Side-chain substitutions in a minibinder directed at a Mesorhizobium DUF1330 protein

The surface covered by the binder comprised an exposed β-strand of the target, a DUF1330 domain-containing protein from Mesorhizobium, together with the helix and loop that precede it. The 92-residue minibinder laid its second strand alongside the target strand, pairing with it through backbone hydrogen bonds. All structures and outcomes described here were predicted computationally, and none was checked by experiment.

Target sequence: MHLVQILLPRSDNAGEPFAKEDFDRVKDELANTFKGVTAYFRTPAEGVWREGKESDMDEIVIFEVMTEEVDLPDWRRRRAELERRFRQDEIIIRYLPIALV

Starting binder: GKKREPSFFDIEVTVTDPEGREEHVAAVFLLESVEEVRRMALRLAKRGAASLGVVLDVESLSFDDPDDVYLAMTQELPNGILSVEIRVRLRR

Here is the predicted structure of the unmutated complex.
Amino acid sequence: MHLVQILLPRSDNAGEPFAKEDFDRVKDELANTFKGVTAYFRTPAEGVWREGKESDMDEIVIFEVMTEEVDLPDWRRRRAELERRFRQDEIIIRYLPIALV
Amino acid sequence: GKKREPSFFDIEVTVTDPEGREEHVAAVFLLESVEEVRRMALRLAKRGAASLGVVLDVESLSFDDPDDVYLAMTQELPNGILSVEIRVRLRR
């Protein structure tokens, strides 16, 4: 059993936030293949969006999935597609072995 | 727990601390019973609270029909009120 983590930027390289719908589509696509997907978002306090790069807690969205085996060719393909969709030179996808209790 | 046909559920949790900081967690899981839905929703709520530095004191959630759930709860803290909202929807 493995935990796969996908780290996506909250904003593009020009500082424009991606829409929540862009992340919802990623969630839906992962849910079509895996039994569960979780996305972690942080919202600025009380209706004020944080600006700039000084809000480190708002800079990434983390997607997690659990899978028995990590198909590396498939994950490299998914990474390349996400790099194109989110306009990034490099997106981190990492995995680690886990045991379920 | 009674098993039902495995189905995908959307689970959304928002946790708001007394200072107005919010944590939003959104997930999709394939689940087979209302008990599994309750446990997963509670787990996500606890994770959201923990990201704001709070240990959520709720032991279990109560609902009988997981297909469209809205729960709102609060927890008193020394500096005010923690708010937790949970929405569960059966994905079609």
């Amino acid at each position: 059993m493995h935990l796969v983590q996908i780290l996506l930027p909250r904003s593009d390289n020009a500082g424009e936030p991606f829409a929540k719908e862009d992340f919802d589509r990623v969630k839906d696509e992962l849910a079509n293949t895996f039994k569960g997907v979780t996305a972690y978002f942080r919202t600025p306090a009380e209706g004020v969006w944080r600006e700039g790069k000084e809000s480190d807690m708002d800079e990434i969205v983390i997607f997690e999935v659990m899978t028995e085996e990590v198909d590396l060719p498939d994950w490299r393909r998914r990474r390349a597609e996400l790099e194109r969709r989110f306009r990034q030179d490099e997106i981190i996808i990492r995995y680690l072995p886990i045991a379920l209790v | 727990g009674k098993k039902r046909e495995p189905s995908f559920f959307d689970i959304e949790v928002t946790v708001t601390d007394p200072e107005g900081r919010e944590e939003h967690v959104a997930a999709v899981f394939l689940l087979e019973s209302v008990e599994e839905v309750r446990r997963m929703a509670l787990r996500l709520a606890k994770r959201g609270a923990a990201s704001l530095g709070v240990v959520l004191d709720v032991e279990s959630l109560s609902f009988d029909d997981p297909d469209d759930v809205y729960l709102a709860m609060t927890q008193e803290l020394p500096n005010g009120i923690l708010s937790v909202e949970i929405r569960v929807r059966l994905r079609r």

Each mutant carried substitutions in the binder and was compared with the parent sequence, meaning the best design at that point.

1. F29Y added a hydroxyl to Phe29, a second-strand residue that rested against target Gly36. Predicted affinity increased greatly, and the mutant became the parent sequence. Tyr29 kept that contact, reached target Val37 and formed a hydrogen bond with target Thr38, while binder Phe8 gained contact with target Ala31. Tyrosine probably suited this site because it combined flat aromatic packing with a polar partner for the threonine.

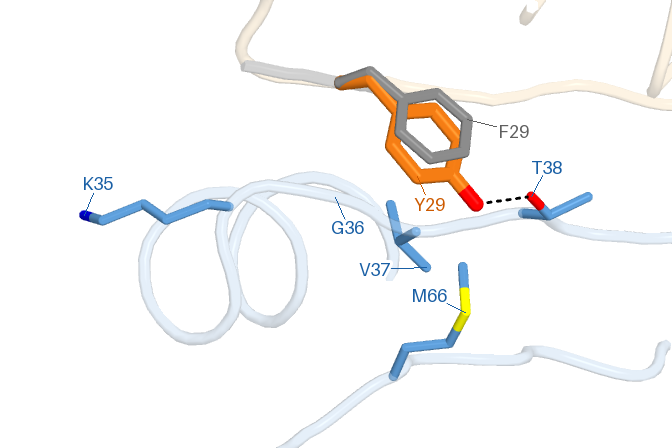
F29Y is shown near target Gly36, Val37 and Thr38, with the old side chain in gray, the new one in orange and target residues in blue. Throughout, dashed lines are the polar contacts of just the one model drawn; a bond that most other predictions lack is treated as absent in the text.

2. Y29W enlarged the ring that lay over target Gly36 and Val37 and bonded to Thr38. The mutant ranked worse. Trp29 still bonded to target Thr38 but exchanged Val37 for Met66, and binder Phe8 lost target Ala31. The bulkier indole may have fitted the strand surface less well.

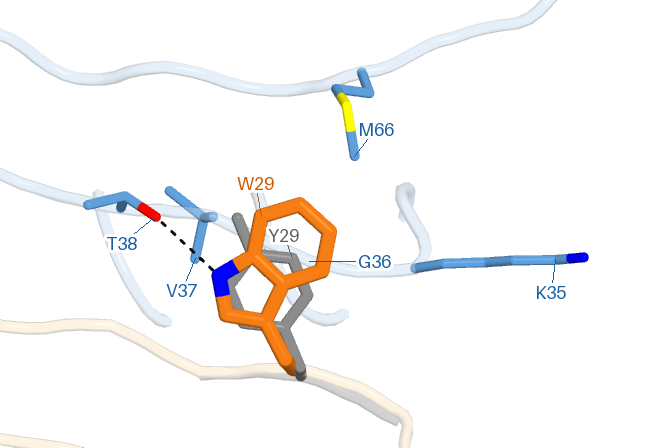
Y29W is shown with target Gly36, Val37, Thr38 and Met66.

3. A26I/Y29W combined the same replacement of Tyr29 with a larger residue at Ala26, whose backbone paired with target Ala39. Predicted binding was sharply reduced. Ile26 contacted target Lys27 and Phe41, and Trp29 behaved as before. Because the loss exceeded that of Y29W alone, isoleucine appeared to add a penalty, perhaps by crowding the paired strands.

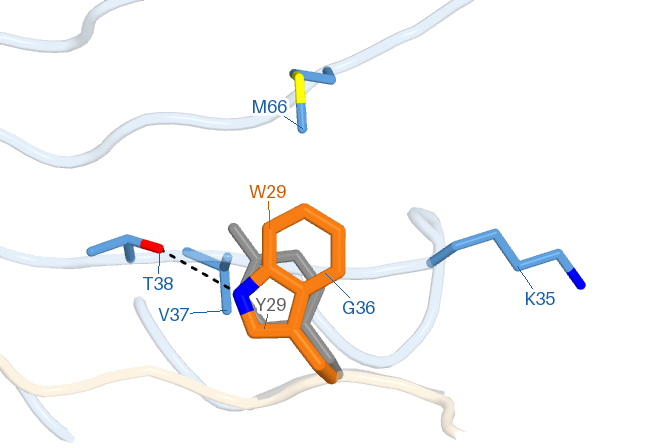
Y29W from the double mutant is shown beside target Gly36, Thr38 and Met66.

4. V28L lengthened Val28, a second-strand residue that touched target Lys27, Ala31 and Val37 and paired with the Val37 backbone. This substitution was predicted to be helpful and was carried forward. Leu28 kept the backbone bond and both helix contacts, although it no longer packed against target Val37. Binder Asp10 gained a salt bridge to target Lys27, and binder Arg47 lay against target Tyr40. Leucine plausibly filled the space beside the target helix more comfortably.

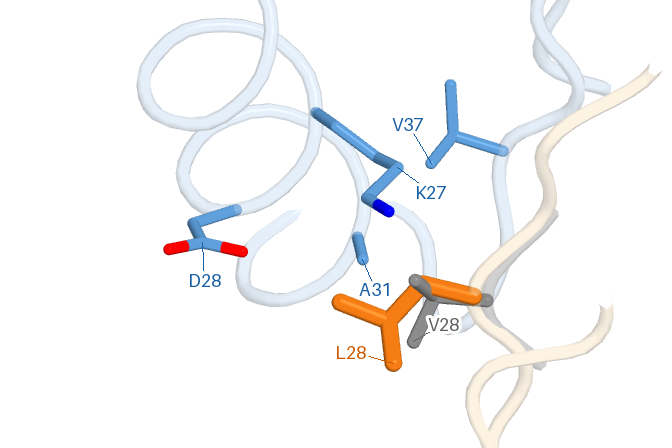
V28L is shown with target Lys27, Asp28, Ala31 and Val37.

5. L28M placed an unbranched side chain where Leu28 met target Lys27 and Ala31. Predicted affinity decreased. Met28 preserved those contacts and added target Asp28, so lost packing did not explain the result. The cost of ordering a more flexible side chain may have contributed.

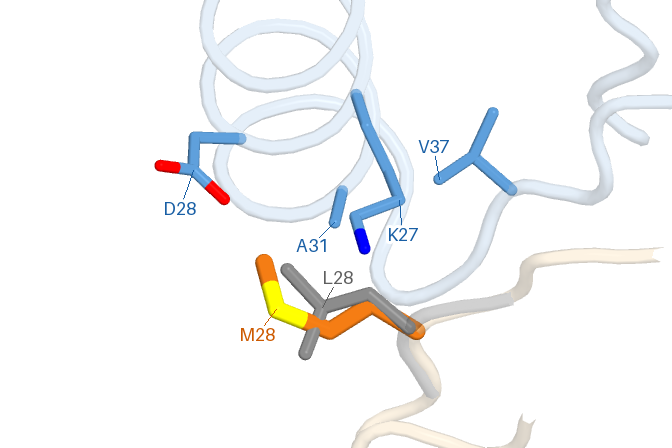
L28M is shown beside target Lys27, Asp28 and Ala31.

6. L44R introduced a charge into the binder's first helix, where Leu44 only grazed target Thr38. The mutant was expected to be a weaker binder. Arg44 formed a hydrogen bond with that threonine, which possibly failed to repay the cost of partly withdrawing a charged group from water.

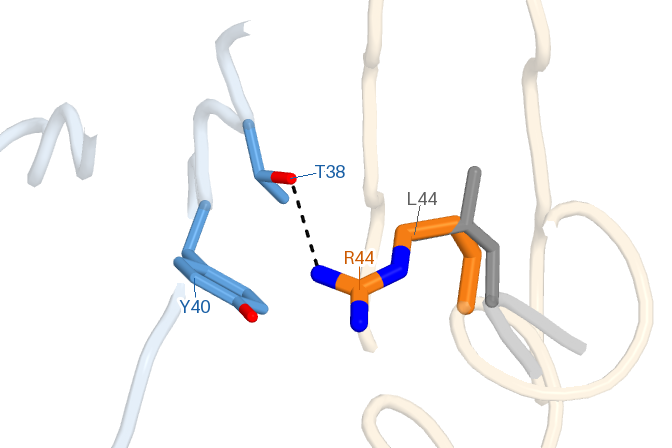
L44R is shown with target Thr38 and Tyr40.

7. F8V/E23L altered first-strand Phe8, which contacted target Ala31 and Lys35, and second-strand Glu23, which lay against target Arg42. The pair ranked far worse. Leu23 stayed against the arginine, but Val8 made no lasting contact with the target. The salt bridge from binder Asp10 also disappeared, as did packing by binder Leu30 and Arg47. Removal of the aromatic ring was a plausible cause, although the two substitutions were not separated.

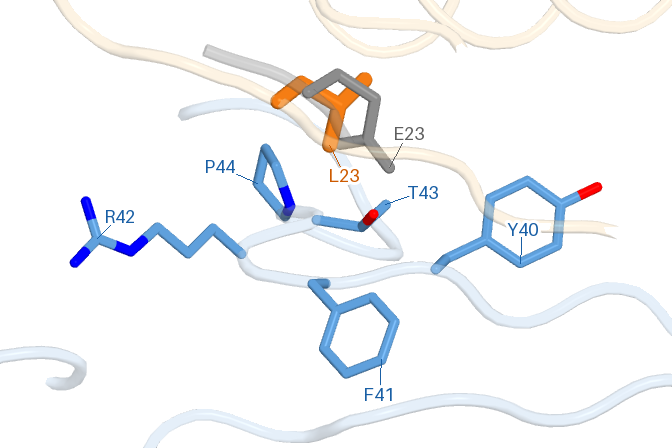
E23L from the double mutant is shown near target Phe41, Arg42 and Thr43.

8. V25A trimmed Val25, a second-strand residue in contact with target Tyr40. Predicted binding was essentially unchanged, and the parent sequence was retained. Ala25 still reached the tyrosine, suggesting that the extra methyl groups of valine contributed little.

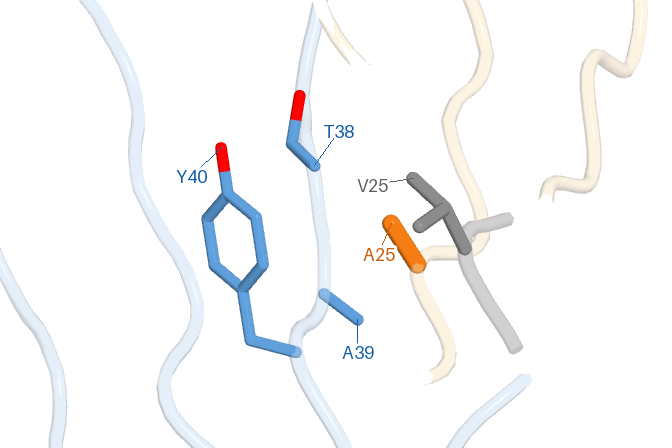
V25A is shown with target Thr38, Ala39 and Tyr40.

9. Y29W, now in the Leu28 background, again replaced the tyrosine that engaged target Gly36, Val37 and Thr38. It was predicted to be harmful. Trp29 retained all these interactions, touched target Met66 and added a hydrogen bond to the target Val37 backbone. The contacts did not account for the decline, a reminder that a more extensive interface need not rank higher.

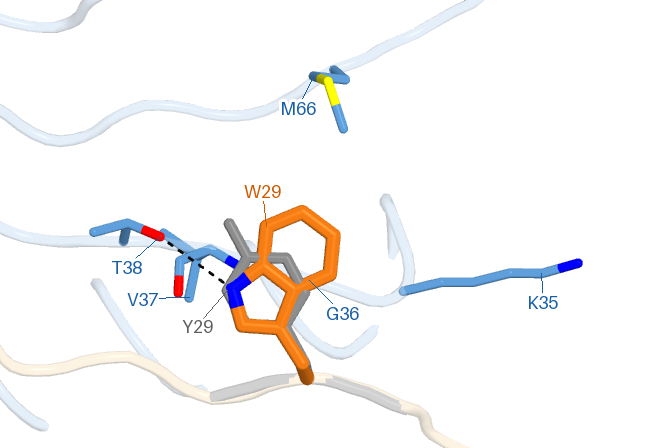
Y29W is shown in the Leu28 background with target Gly36, Val37, Thr38 and Met66.

10. F8N/L28M changed two residues that shared target Ala31, with Phe8 also touching target Lys35 and Leu28 target Lys27. A large decrease in predicted affinity followed. Asn8 had no stable partner on the target, Met28 lost the lysine contact, and the salt bridge between binder Arg91 and target Asp28 was broken. L28M alone had cost less, which suggested that a small polar residue could not stand in for Phe8.

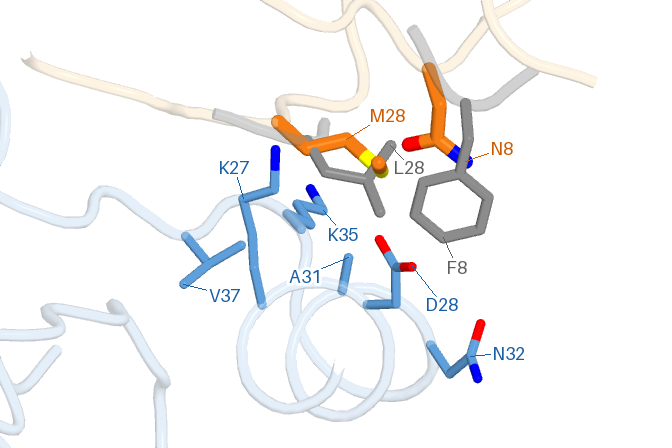
F8N and L28M are shown with target Lys27, Asp28, Ala31 and Lys35.

11. F8W/Y29H exchanged two aromatic rings, Phe8 against target Ala31 and Lys35, and Tyr29 against target Gly36, Val37 and Thr38. Predicted binding was reduced. Both new residues reproduced the earlier contacts, and His29 also bonded to the target Val37 backbone. The contacts thus offered no explanation, and neither substitution could be singled out.

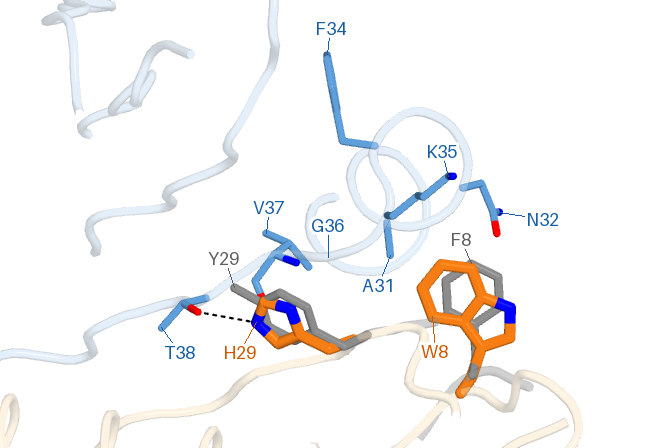
F8W and Y29H are shown with target Ala31, Lys35, Gly36, Val37 and Thr38.

12. A27L enlarged binder Ala27, which sat against target Thr38 within the paired strands. The mutant ranked far worse, and its position on the target could not be modelled reliably. There was probably room for a methyl group here, but too little for leucine without prising the strands apart.

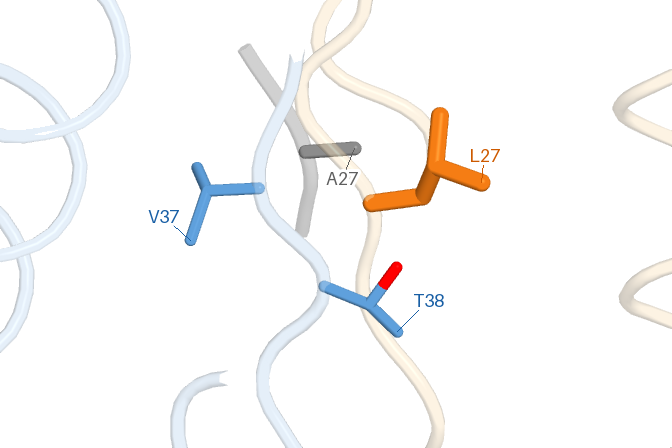
A27L is shown beside target Val37 and Thr38.

13. L28F introduced an aromatic ring where Leu28 contacted target Lys27 and Ala31. The result was expected to be a much weaker binder. No dependable structure of the complex emerged, so the cause was uncertain, but the rigid ring may have been too large for the space beside the target helix.

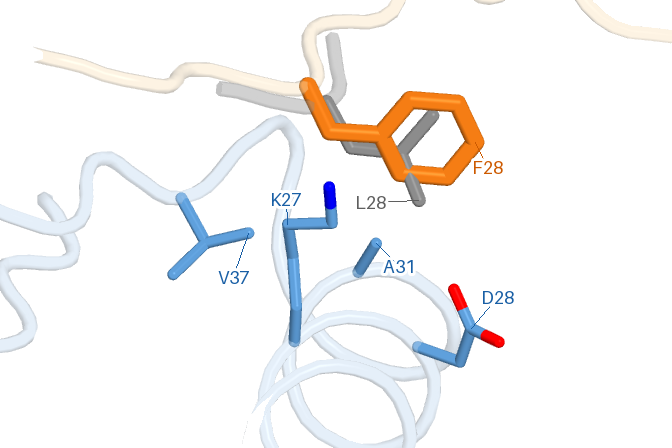
L28F is shown with target Lys27, Asp28, Ala31 and Val37.

14. E22R/R91L reversed the charge of second-strand Glu22, which brushed target Arg42, and replaced loop residue Arg91, which formed a salt bridge with target Asp28 near the like-charged Lys27. Together they were predicted to be very harmful, and the binding mode was left unresolved. Repulsion from target Arg42 and loss of the salt bridge were both possible causes.

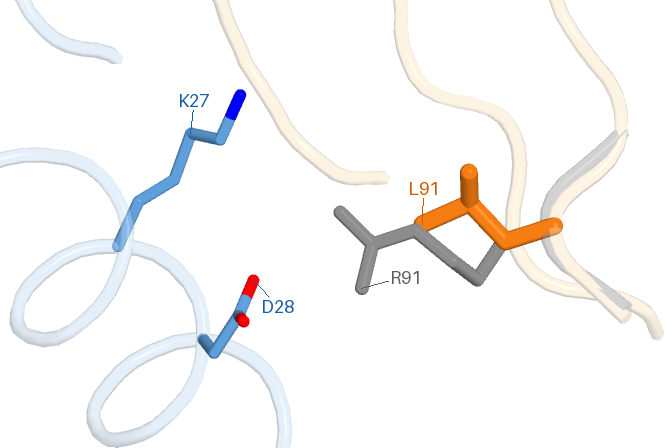
R91L is shown near target Lys27 and Asp28, with the mutant superimposed on the pose of the parent sequence.

15. E23K reversed the charge of Glu23, which lay against target Arg42. Predicted affinity decreased steeply. Lys23 brought a positive charge close to that arginine, and binder Arg47 lost contact with target Tyr40. Electrostatic repulsion was the simplest interpretation.

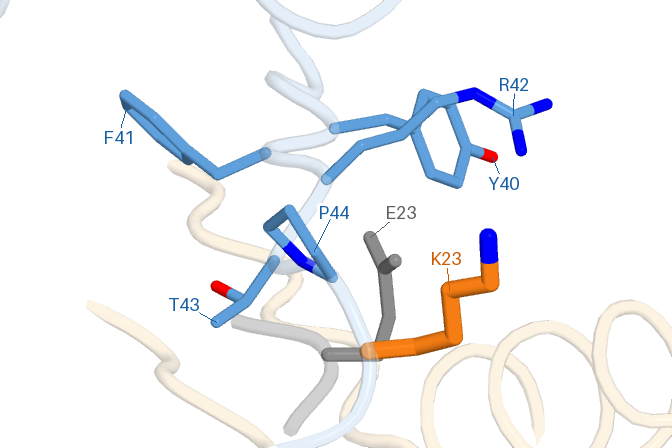
E23K is shown with target Tyr40, Arg42 and Thr43.

16. R21A/E23L removed two charges from the second strand, at Arg21, which had no persistent target contact, and at Glu23, beside target Arg42. Predicted binding was improved, and both substitutions entered the parent sequence. Ala21 settled against Pro44 and Ala45 in a target loop, while Leu23 maintained contact with target Arg42. Alanine may have allowed a closer approach, and leucine may have suited the aliphatic part of the arginine. Neither was tested alone, but the tolerance of Leu23 here pointed toward F8V as the liability in mutant 7.

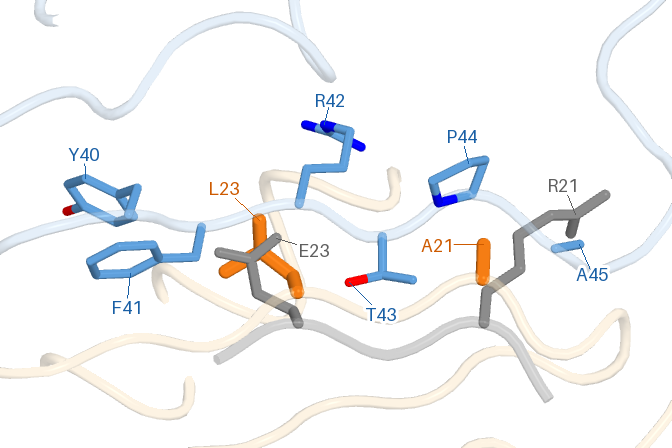
R21A and E23L are shown with target Arg42, Pro44 and Ala45.

17. L28G/L44F removed the side chain that met target Lys27 and Ala31 and enlarged Leu44, which by now rested on target Thr38. This mutant ranked far worse. Gly28 kept only its backbone bond to target Val37, whereas Phe44 remained on the threonine. Binder Phe8 lost target Lys35, and binder Arg47 lost a salt bridge to target Glu64. Glycine probably left a gap and loosened the strand, although a contribution from Phe44 could not be excluded.

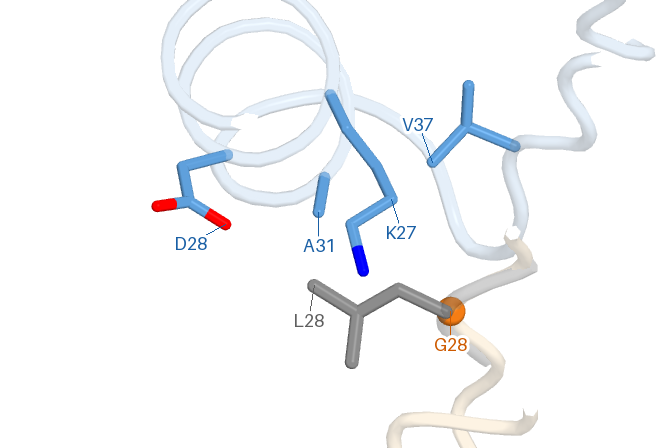
L28G from the double mutant is shown with target Lys27, Ala31 and Val37.

The best design overall was mutant 16, which carried R21A/E23L/V28L/F29Y relative to the starting binder. It ranked far better than that sequence, and its interface was predicted with confidence.

Final binder: GKKREPSFFDIEVTVTDPEGAELHVAALYLLESVEEVRRMALRLAKRGAASLGVVLDVESLSFDDPDDVYLAMTQELPNGILSVEIRVRLRR

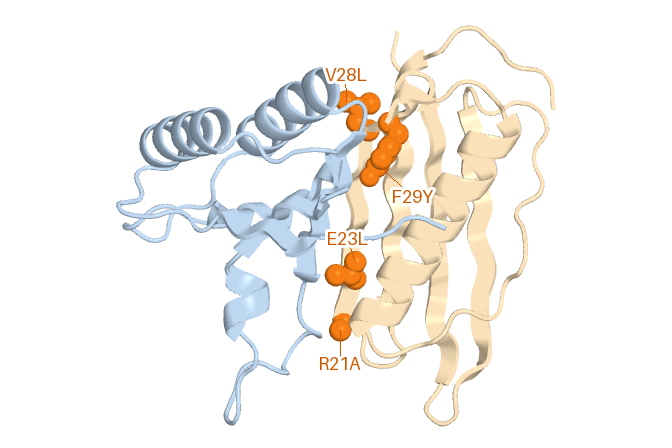
The final complex is shown with the target in pale blue, the binder in pale orange and the side chains that differ from the start as orange spheres.

Taken together, the predictions favored a binder strand whose residues 22, 24, 26, 28 and 30 paired with the backbone of target Thr43, Phe41, Ala39, Val37 and Lys35, respectively. On that framework, the clearest side-chain preferences were tyrosine at binder position 29, covering target Gly36 and Val37 while bonding to Thr38, and leucine at 28, fitting against the target helix. Phenylalanine at binder position 8 and the combination of alanine at 21 with leucine at 23 were also favored, though on evidence from double mutants only. Position 25 accepted either valine or alanine. Salt bridges from binder Asp10, Arg47 and Arg91 to target Lys27, Glu64 and Asp28, respectively, completed the modelled interface, but their individual value was not established.

The predictions argued against added bulk at binder position 27 and probably 26, against tryptophan at 29, and against methionine, phenylalanine and probably glycine at 28. Positive charge was disfavored at binder position 44 and especially at 23, beside target Arg42. In the models, this surface was best served by well-paired strands and side chains matched in size to the available space, even where larger ones made more contacts.